Side-chain substitutions in a minibinder against a cyanobacterial DUF3368 protein

An arginine, long and positively charged, stands beside a patch of leucines and isoleucines on the DUF3368 domain-containing protein from Cyanophyceae. This largely helical surface, bordered by further arginines, is the site addressed by a 77-residue minibinder. All structures and outcomes described here are computed predictions, and no binding has been measured.

Target sequence, possibly a single domain of the protein: MKAISNSSILIALSRIERLELLHLRFPEGILVPQAVWREVVETGSGRPGAEEVASVSWVTVRPVGNKALVSLLRLGLDEGEAEAIALSLEEPAEAILLDEKNARRTAKRLGWEHFTFAT

Starting binder sequence: SREFFEALLESTAEMLEKIEKYLEDEDDEEYKEYKEELEKLRERLEEIEEENDEDDEDELMRIFFILLHIYDIVFNR

Here is the predicted structure of the unmutated complex.
Amino acid sequence: MKAISNSSILIALSRIERLELLHLRFPEGILVPQAVWREVVETGSGRPGAEEVASVSWVTVRPVGNKALVSLLRLGLDEGEAEAIALSLEEPAEAILLDEKNARRTAKRLGWEHFTFAT
Amino acid sequence: SREFFEALLESTAEMLEKIEKYLEDEDDEEYKEYKEELEKLRERLEEIEEENDEDDEDELMRIFFILLHIYDIVFNR
């Protein structure tokens, strides 16, 4: 069973040394879109937690095919969130991990039940 | 799974305790609302611990991520 995630959740879990909880919950791993991966890799140097996220084998990059949908979602969401939601419509996943309220609301309107609540 | 639920429960309890210990001596007005929320979360976490029922996993995940958010604010400003 696998999930799709944004970068902030992954980095925050790594900062508290609990990233392994996600692997335990999702043994088949976590998919991240390219925008999320770039954020981790390009901004991760020097940030606590980002290096661990970039190094684990069970986080896999998956590009989004539907660029038009991403552009539409970007009207209300940042790039990582827009790509995560678009990816979820292309890949079989059991969950989307989103910590931002508008992103969660958008995913719910598209048919996802979600449990991440950062604020 | 049972293994995940127990790991999540332990991690949630540890994070809550760390935040509570840090805030014990803080009088900053910004933290007052967090202290009140932490008291509610403590009460609910103790109920989940006592019942020890995997059906509470979704609620436990919510509590964990609320605490993760507060932890980030308090320790990583």

The binder meets the target with its first and third helices. From helix 1, E3 and F4 lie against target L24, while S11 and E14 engage that arginine, target R18. From helix 3, F64, F65, L68 and Y71 cover the nonpolar patch, and E57 and D72 form salt bridges with target R25 and R15, respectively. Each candidate is made from and compared with the parent sequence, meaning the best design up to that point, initially the starting binder.

The candidate S11A+F64K ranks far worse than the parent sequence. Binder S11 originally hydrogen-bonds to target R18, and F64 rests against target L13, I16 and L21. The variant cannot be placed reliably, so its contacts are unknown. Alanine gives up a hydroxyl group, but the likelier cost is exchanging an aromatic ring for a charged lysine among hydrocarbon side chains.

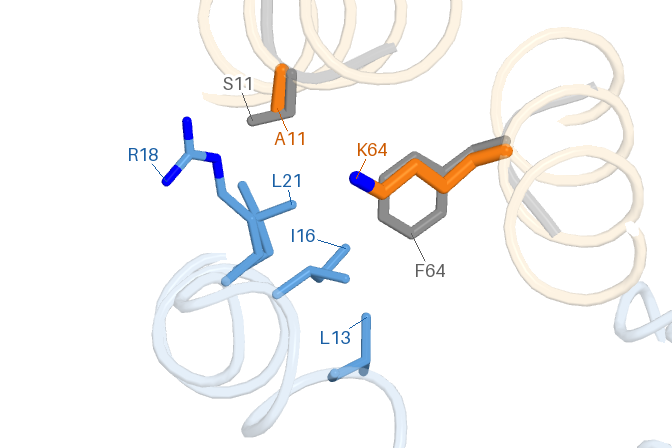
F64K and S11A laid onto the earlier pose near target L13, I16, R18 and L21, with old side chains gray, new ones orange and target residues blue. Each close-up shows one of several predicted models, with close polar atoms joined by dashes; the text goes by what most predictions agree on, which may be fewer bonds.

With E57P+F65Y, predicted affinity falls sharply. In the parent sequence, E57 pairs with target R25 and F65 contacts target I9; the variant has no dependable binding geometry. Proline removes the negative charge and may disturb helix 3, while tyrosine brings a hydroxyl toward a nonpolar surface. Either could be responsible.

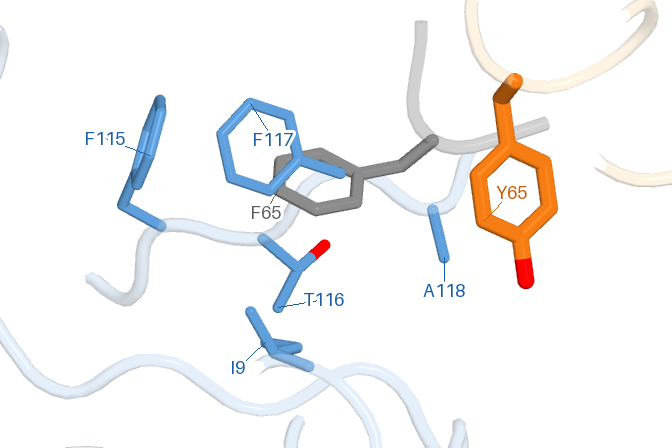
Binder F65Y with target I9, F115, F117 and A118.

L68Q+D72E underperforms in silico by a wide margin. Binder L68 normally sits against target A12, L13 and I16, and D72 pairs with target R15. The new complex is too uncertain to inspect. Since glutamate keeps the charge of aspartate, suspicion falls mainly on glutamine, whose amide would find few hydrogen-bond partners where the leucine sits.

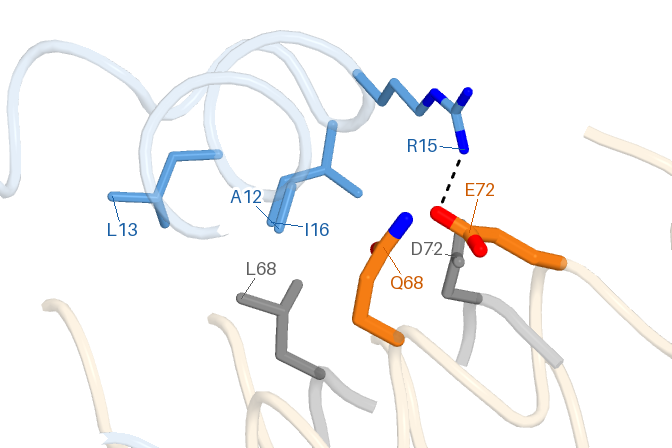
Binder L68Q and D72E beside target A12, L13, R15 and I16.

The M61F+L68K candidate is expected to be a much weaker binder. M61 has no persistent target contact in the parent sequence, and no trustworthy arrangement shows where phenylalanine would go. Lysine at binder position 68 would put a charge against target A12, L13 and I16, close to the like-charged R15, which plausibly contributes to the loss.

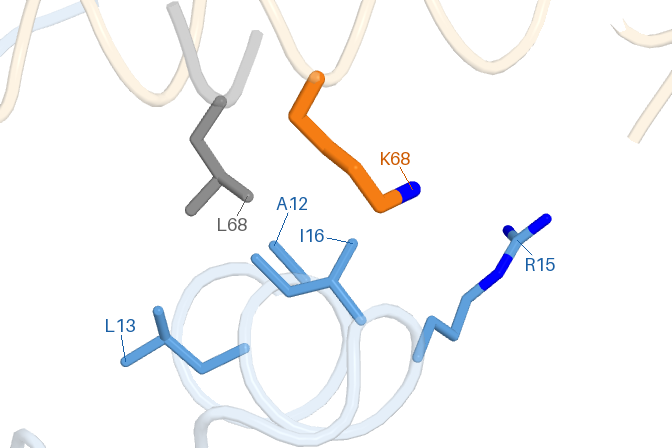
Binder L68K with target A12, L13, R15 and I16.

E3L+Y71L ranks worse than the parent sequence. Before substitution, binder E3 leans on target L24 and binder Y71 on target I16; afterward the binder's placement is uncertain. Leucine would seem compatible with both partners, so the contacts do not readily explain the decline. Side-chain shape or reach may matter in addition to hydrophobicity.

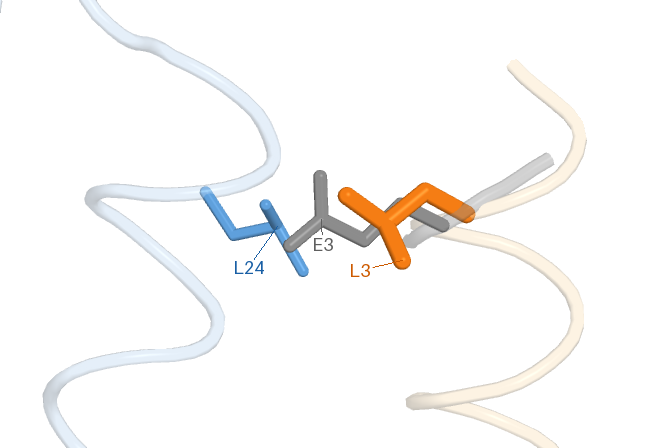
Binder E3L next to target L24.

Predicted affinity falls steeply for A7L+M15W. In the parent sequence, A7 only grazes target L21 and L24, and M15 just reaches target I16. Larger side chains might fill such gaps, but no convincing complex emerges. One reading is that helix 1 has too little clearance for the added bulk at one or both positions.

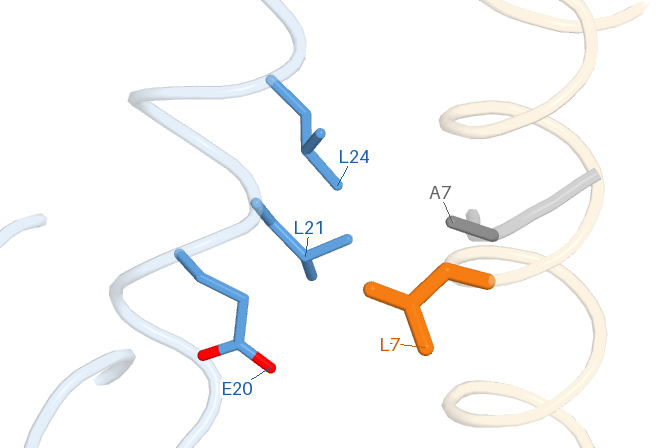
Binder A7L facing target E20, L21 and L24.

The pair S11D+L68H ranks far worse. Aspartate could in principle replace the hydrogen bond from binder S11 to target R18 with a salt bridge, but there is no reliable structure to support this. Histidine puts a polar, flat ring where leucine meets target A12, L13 and I16. Together with the glutamine and lysine variants, this suggests that binder position 68 tolerates polarity poorly, although each carries a second substitution.

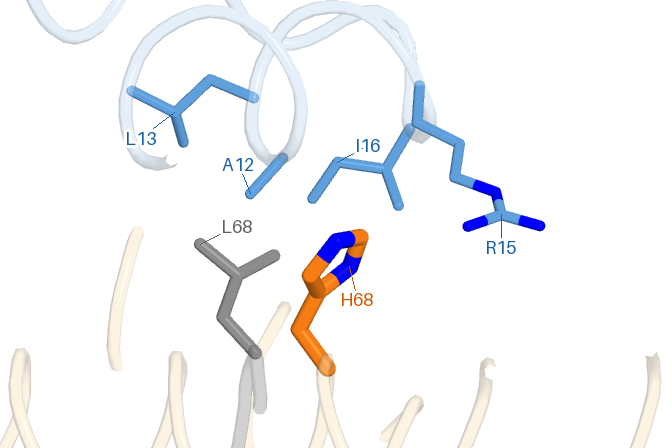
Binder L68H among target A12, L13, R15 and I16.

D72M+I73R outperforms the parent sequence in silico. Binder position 72 trades its salt bridge with target R15 for methionine packing against target A12 and R15, while position 73 makes no lasting target contact as either residue. A flexible nonpolar side chain can lie along the hydrocarbon stem of an arginine, so methionine may extend the hydrophobic interface. An indirect contribution from I73R cannot be excluded. Both substitutions enter the parent sequence.

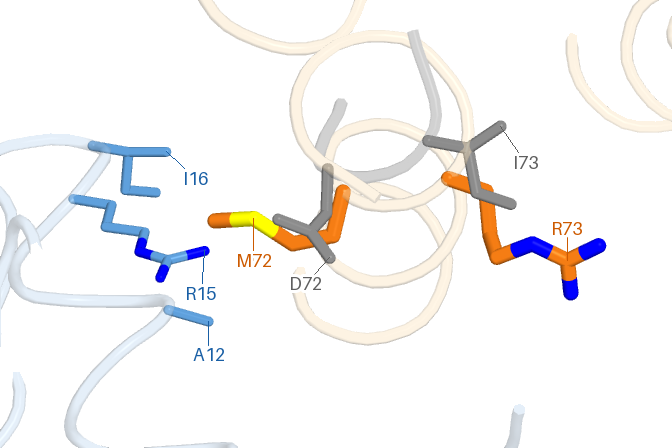
Binder D72M and I73R with target A12, R15 and I16.

F4L+E14Q leaves predicted affinity essentially unchanged. Leucine at binder position 4 keeps target L24 and R25 but no longer reaches L21, and glutamine at position 14 turns the salt bridge with target R18 into a hydrogen bond. Elsewhere, binder M61 gains contact with target R25 as E57 loses its salt bridge there, binder M72 exchanges target R15 for S8, and binder L68 parts from target I16. These adjustments may roughly cancel, and neither substitution is kept.

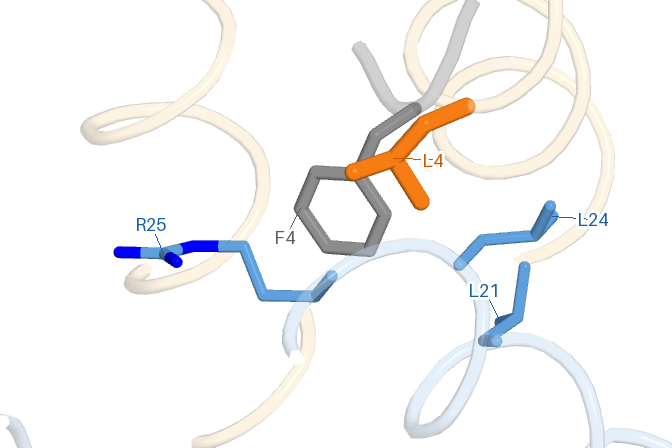
Binder F4L beside target L21, L24 and R25.

A much weaker binder is expected from M61Y+I66F. In the current parent sequence, M61 lies against target F115 and F117, whereas tyrosine retains only F115. Binder I66 brushes target A118, and phenylalanine there finds no steady partner. The contacts of binder F4 with target L21, E57 with target R25 and M72 with target R15 also disappear. Such scattered losses suggest that one or both rigid rings upset the seating of the binder.

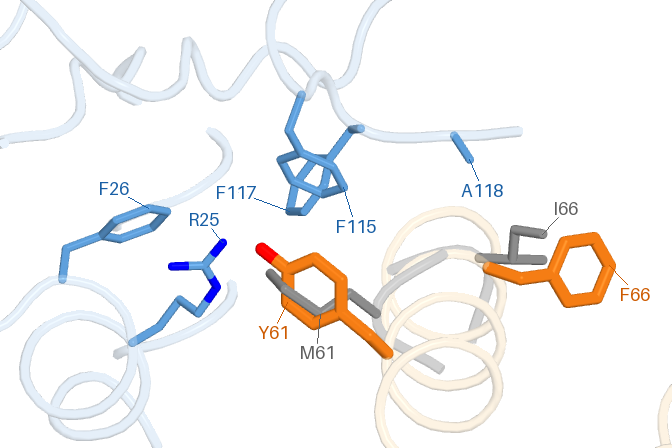
Binder M61Y and I66F with target R25, F26, F115, F117 and A118.

S11M+Y71V strongly underperforms in silico. It removes the serine that hydrogen-bonds to target R18 and the tyrosine that covers target I16, and the resulting orientation is unresolved. Methionine may be too large for binder position 11, while valine is shorter than tyrosine and generally a poor helix former. Their effects cannot be separated.

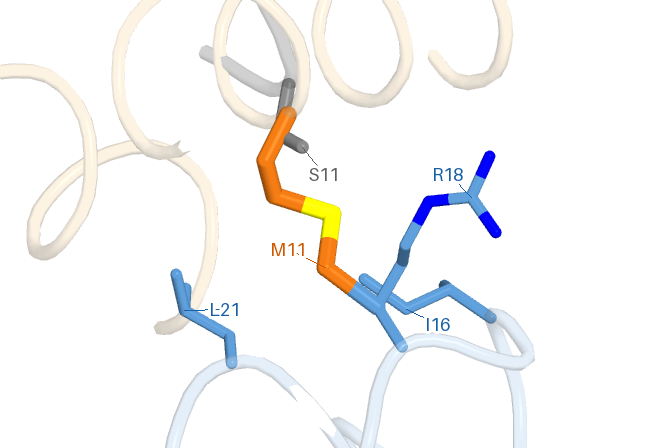
Binder S11M near target I16, R18 and L21.

For S11M+F65Y, the ranking is far worse than for the parent sequence. Binder S11 engages target R18 in the parent, where F65 now rests on target F117; the variant gives no credible docking. Each substitution has appeared in another heavily penalized pair. Crowding at position 11 and an unsatisfied hydroxyl at position 65 therefore both remain plausible.

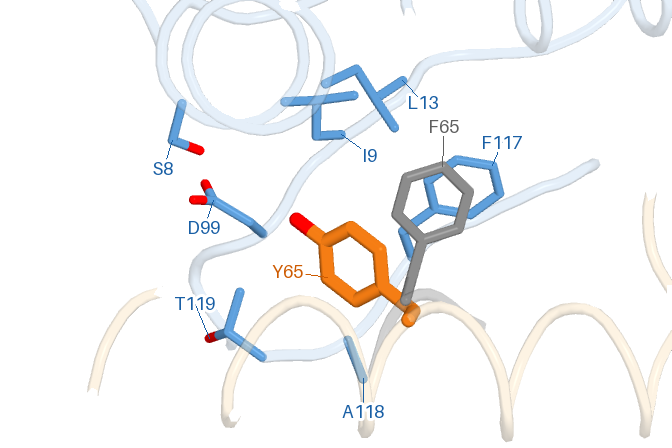
Binder F65Y with target I9, L13, D99, F117 and T119.

E3Y+F4I brings a large fall in predicted affinity. Binder E3 ordinarily touches target L24, and F4 spans target L21, L24 and R25, but their replacements cannot be located with confidence. Leucine is tolerated at position 4 alongside E14Q, so loss of the ring alone is an unlikely explanation. The branching of isoleucine next to the backbone, or the bulk of tyrosine at position 3, may be the difficulty.

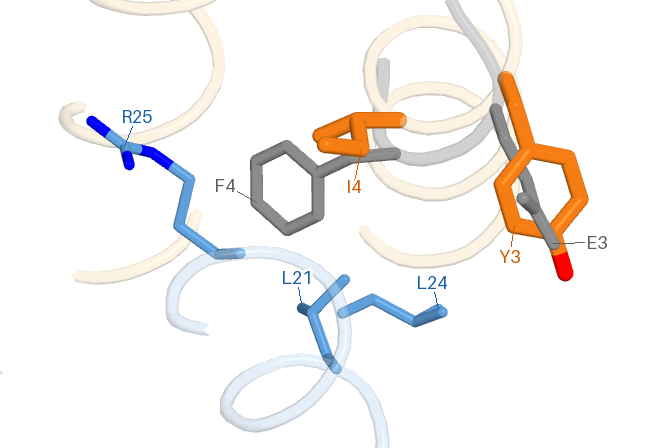
Binder F4I and E3Y opposite target L21, L24 and R25.

The candidate R62M+L68I underperforms in silico. Binder position 62 has no stable target contact before or after. At position 68, isoleucine keeps target A12 but leaves L13 and I16 for S8, I9 and D99, and the binder shifts. Binder E10 now forms a salt bridge with target R18, F65 meets target L97 and H69 meets target D99, while M72 loses target R15. Because leucine and isoleucine are isomers, the result hints that shape also matters at position 68, though R62M may contribute.

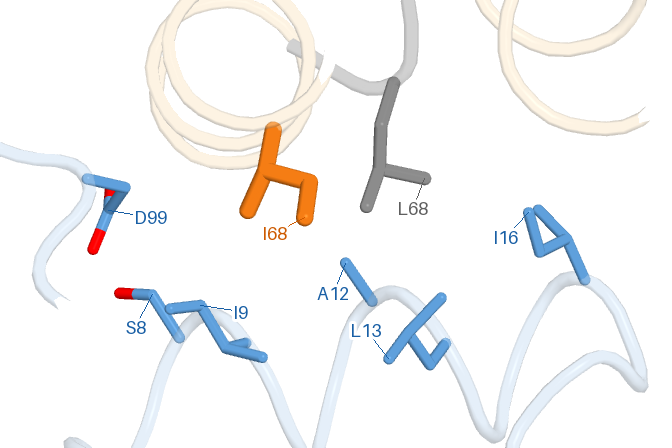
Binder L68I with target S8, I9, A12, L13, I16 and D99.

L68K+H69Y is expected to bind far more weakly. Binder H69 has no regular partner on the target in the parent sequence, whereas L68 occupies the surface formed by target A12, L13 and I16. No well-defined complex is obtained. As in the earlier L68K candidate, the cost of burying a charge is the simplest inference.

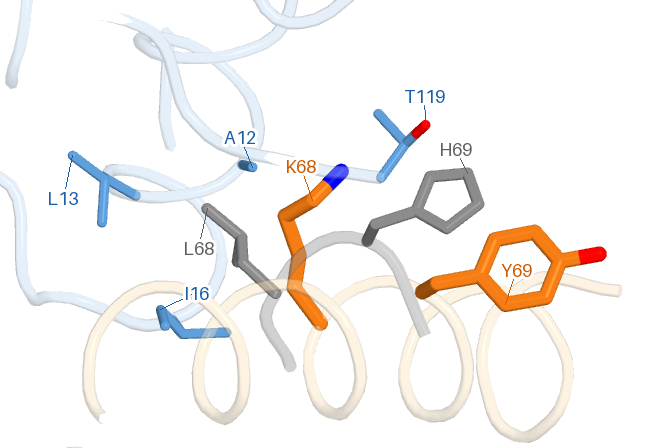
Binder L68K and H69Y near target A12, L13, I16 and T119.

With L8A+N76Y, predicted affinity rises. Both before and after, binder position 8 only skims target L21, and position 76, in the terminal loop, only skims target R15. The gains appear elsewhere, as binder D58 forms a salt bridge with target R25 and binder M61 settles against the same arginine. A subtle reseating of the helices is possible, but the local contacts do not explain the improvement. Both substitutions are carried forward.

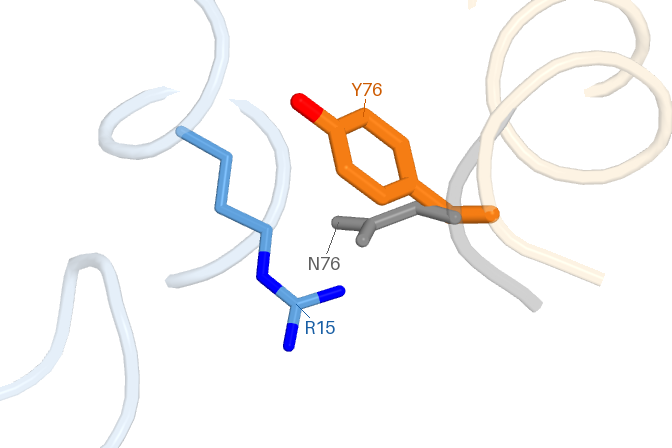
Binder N76Y next to target R15.

S11A+L67I ranks better than this updated parent sequence. Alanine at binder position 11 loses the hydrogen bond to target R18 yet stays against it, and position 67 has no consistent target contact in either form. Binder M15 now rests on target I16. A small, helix-favoring alanine may let helix 1 fit more closely, although L67I could share the credit. The serine hydrogen bond thus appears dispensable, which also points to F64K as the main liability in S11A+F64K. Both new substitutions are retained.

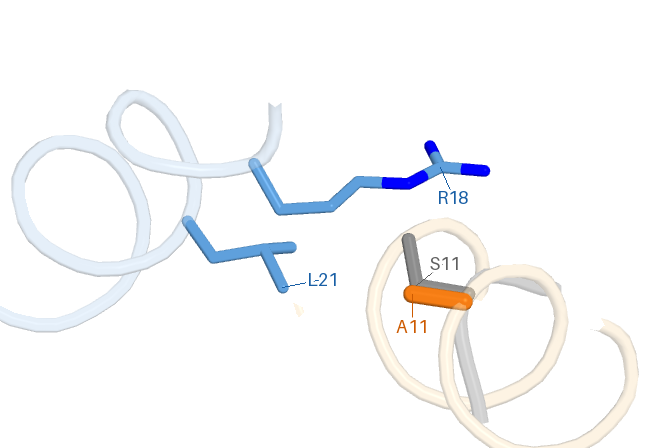
Binder S11A beside target R18 and L21.

The best design overall is therefore L8A+S11A+L67I+D72M+I73R+N76Y. It ranks far better than the starting binder, and its interface is predicted with confidence.

Final binder sequence: SREFFEAALEATAEMLEKIEKYLEDEDDEEYKEYKEELEKLRERLEEIEEENDEDDEDELMRIFFIILHIYMRVFYR

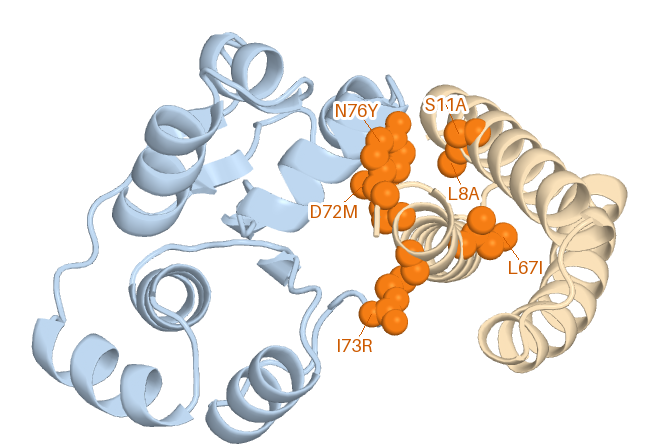
The whole final complex, with the target pale blue, the binder pale orange and side chains that differ from the start as orange spheres.

For this target, the predictions favor a nonpolar face on binder helix 3. F64 covers target L13, I16 and L21, and L68 fits against target A12, L13 and I16. Around them, F65 meets target I9 and F117, Y71 meets target I16, and flexible methionines reach target R25, F26 and F117 from position 61 and target A12 from position 72. On helix 1, the favored pattern is phenylalanine or possibly leucine at position 4, small residues at 7 and 11, and methionine at 15 against target I16. At the rim, binder E57 and D58 complement target R25, and E14 pairs with target R18, where glutamine also appears acceptable. Binder E3, H69 and Y76 complete the border against target L24, T119 and R15, respectively.

The predictions disfavor candidates with a charge at binder position 64, polar residues or isoleucine at 68, tyrosine at 65, aromatic rings at 61, proline at 57, shorter aliphatic residues at 71, or added bulk at 7, 11 and 15. Because every substitution is made as part of a pair, these preferences remain inferences. Together they favor a closely fitted hydrophobic center, with acidic side chains at its edge facing target R18 and R25.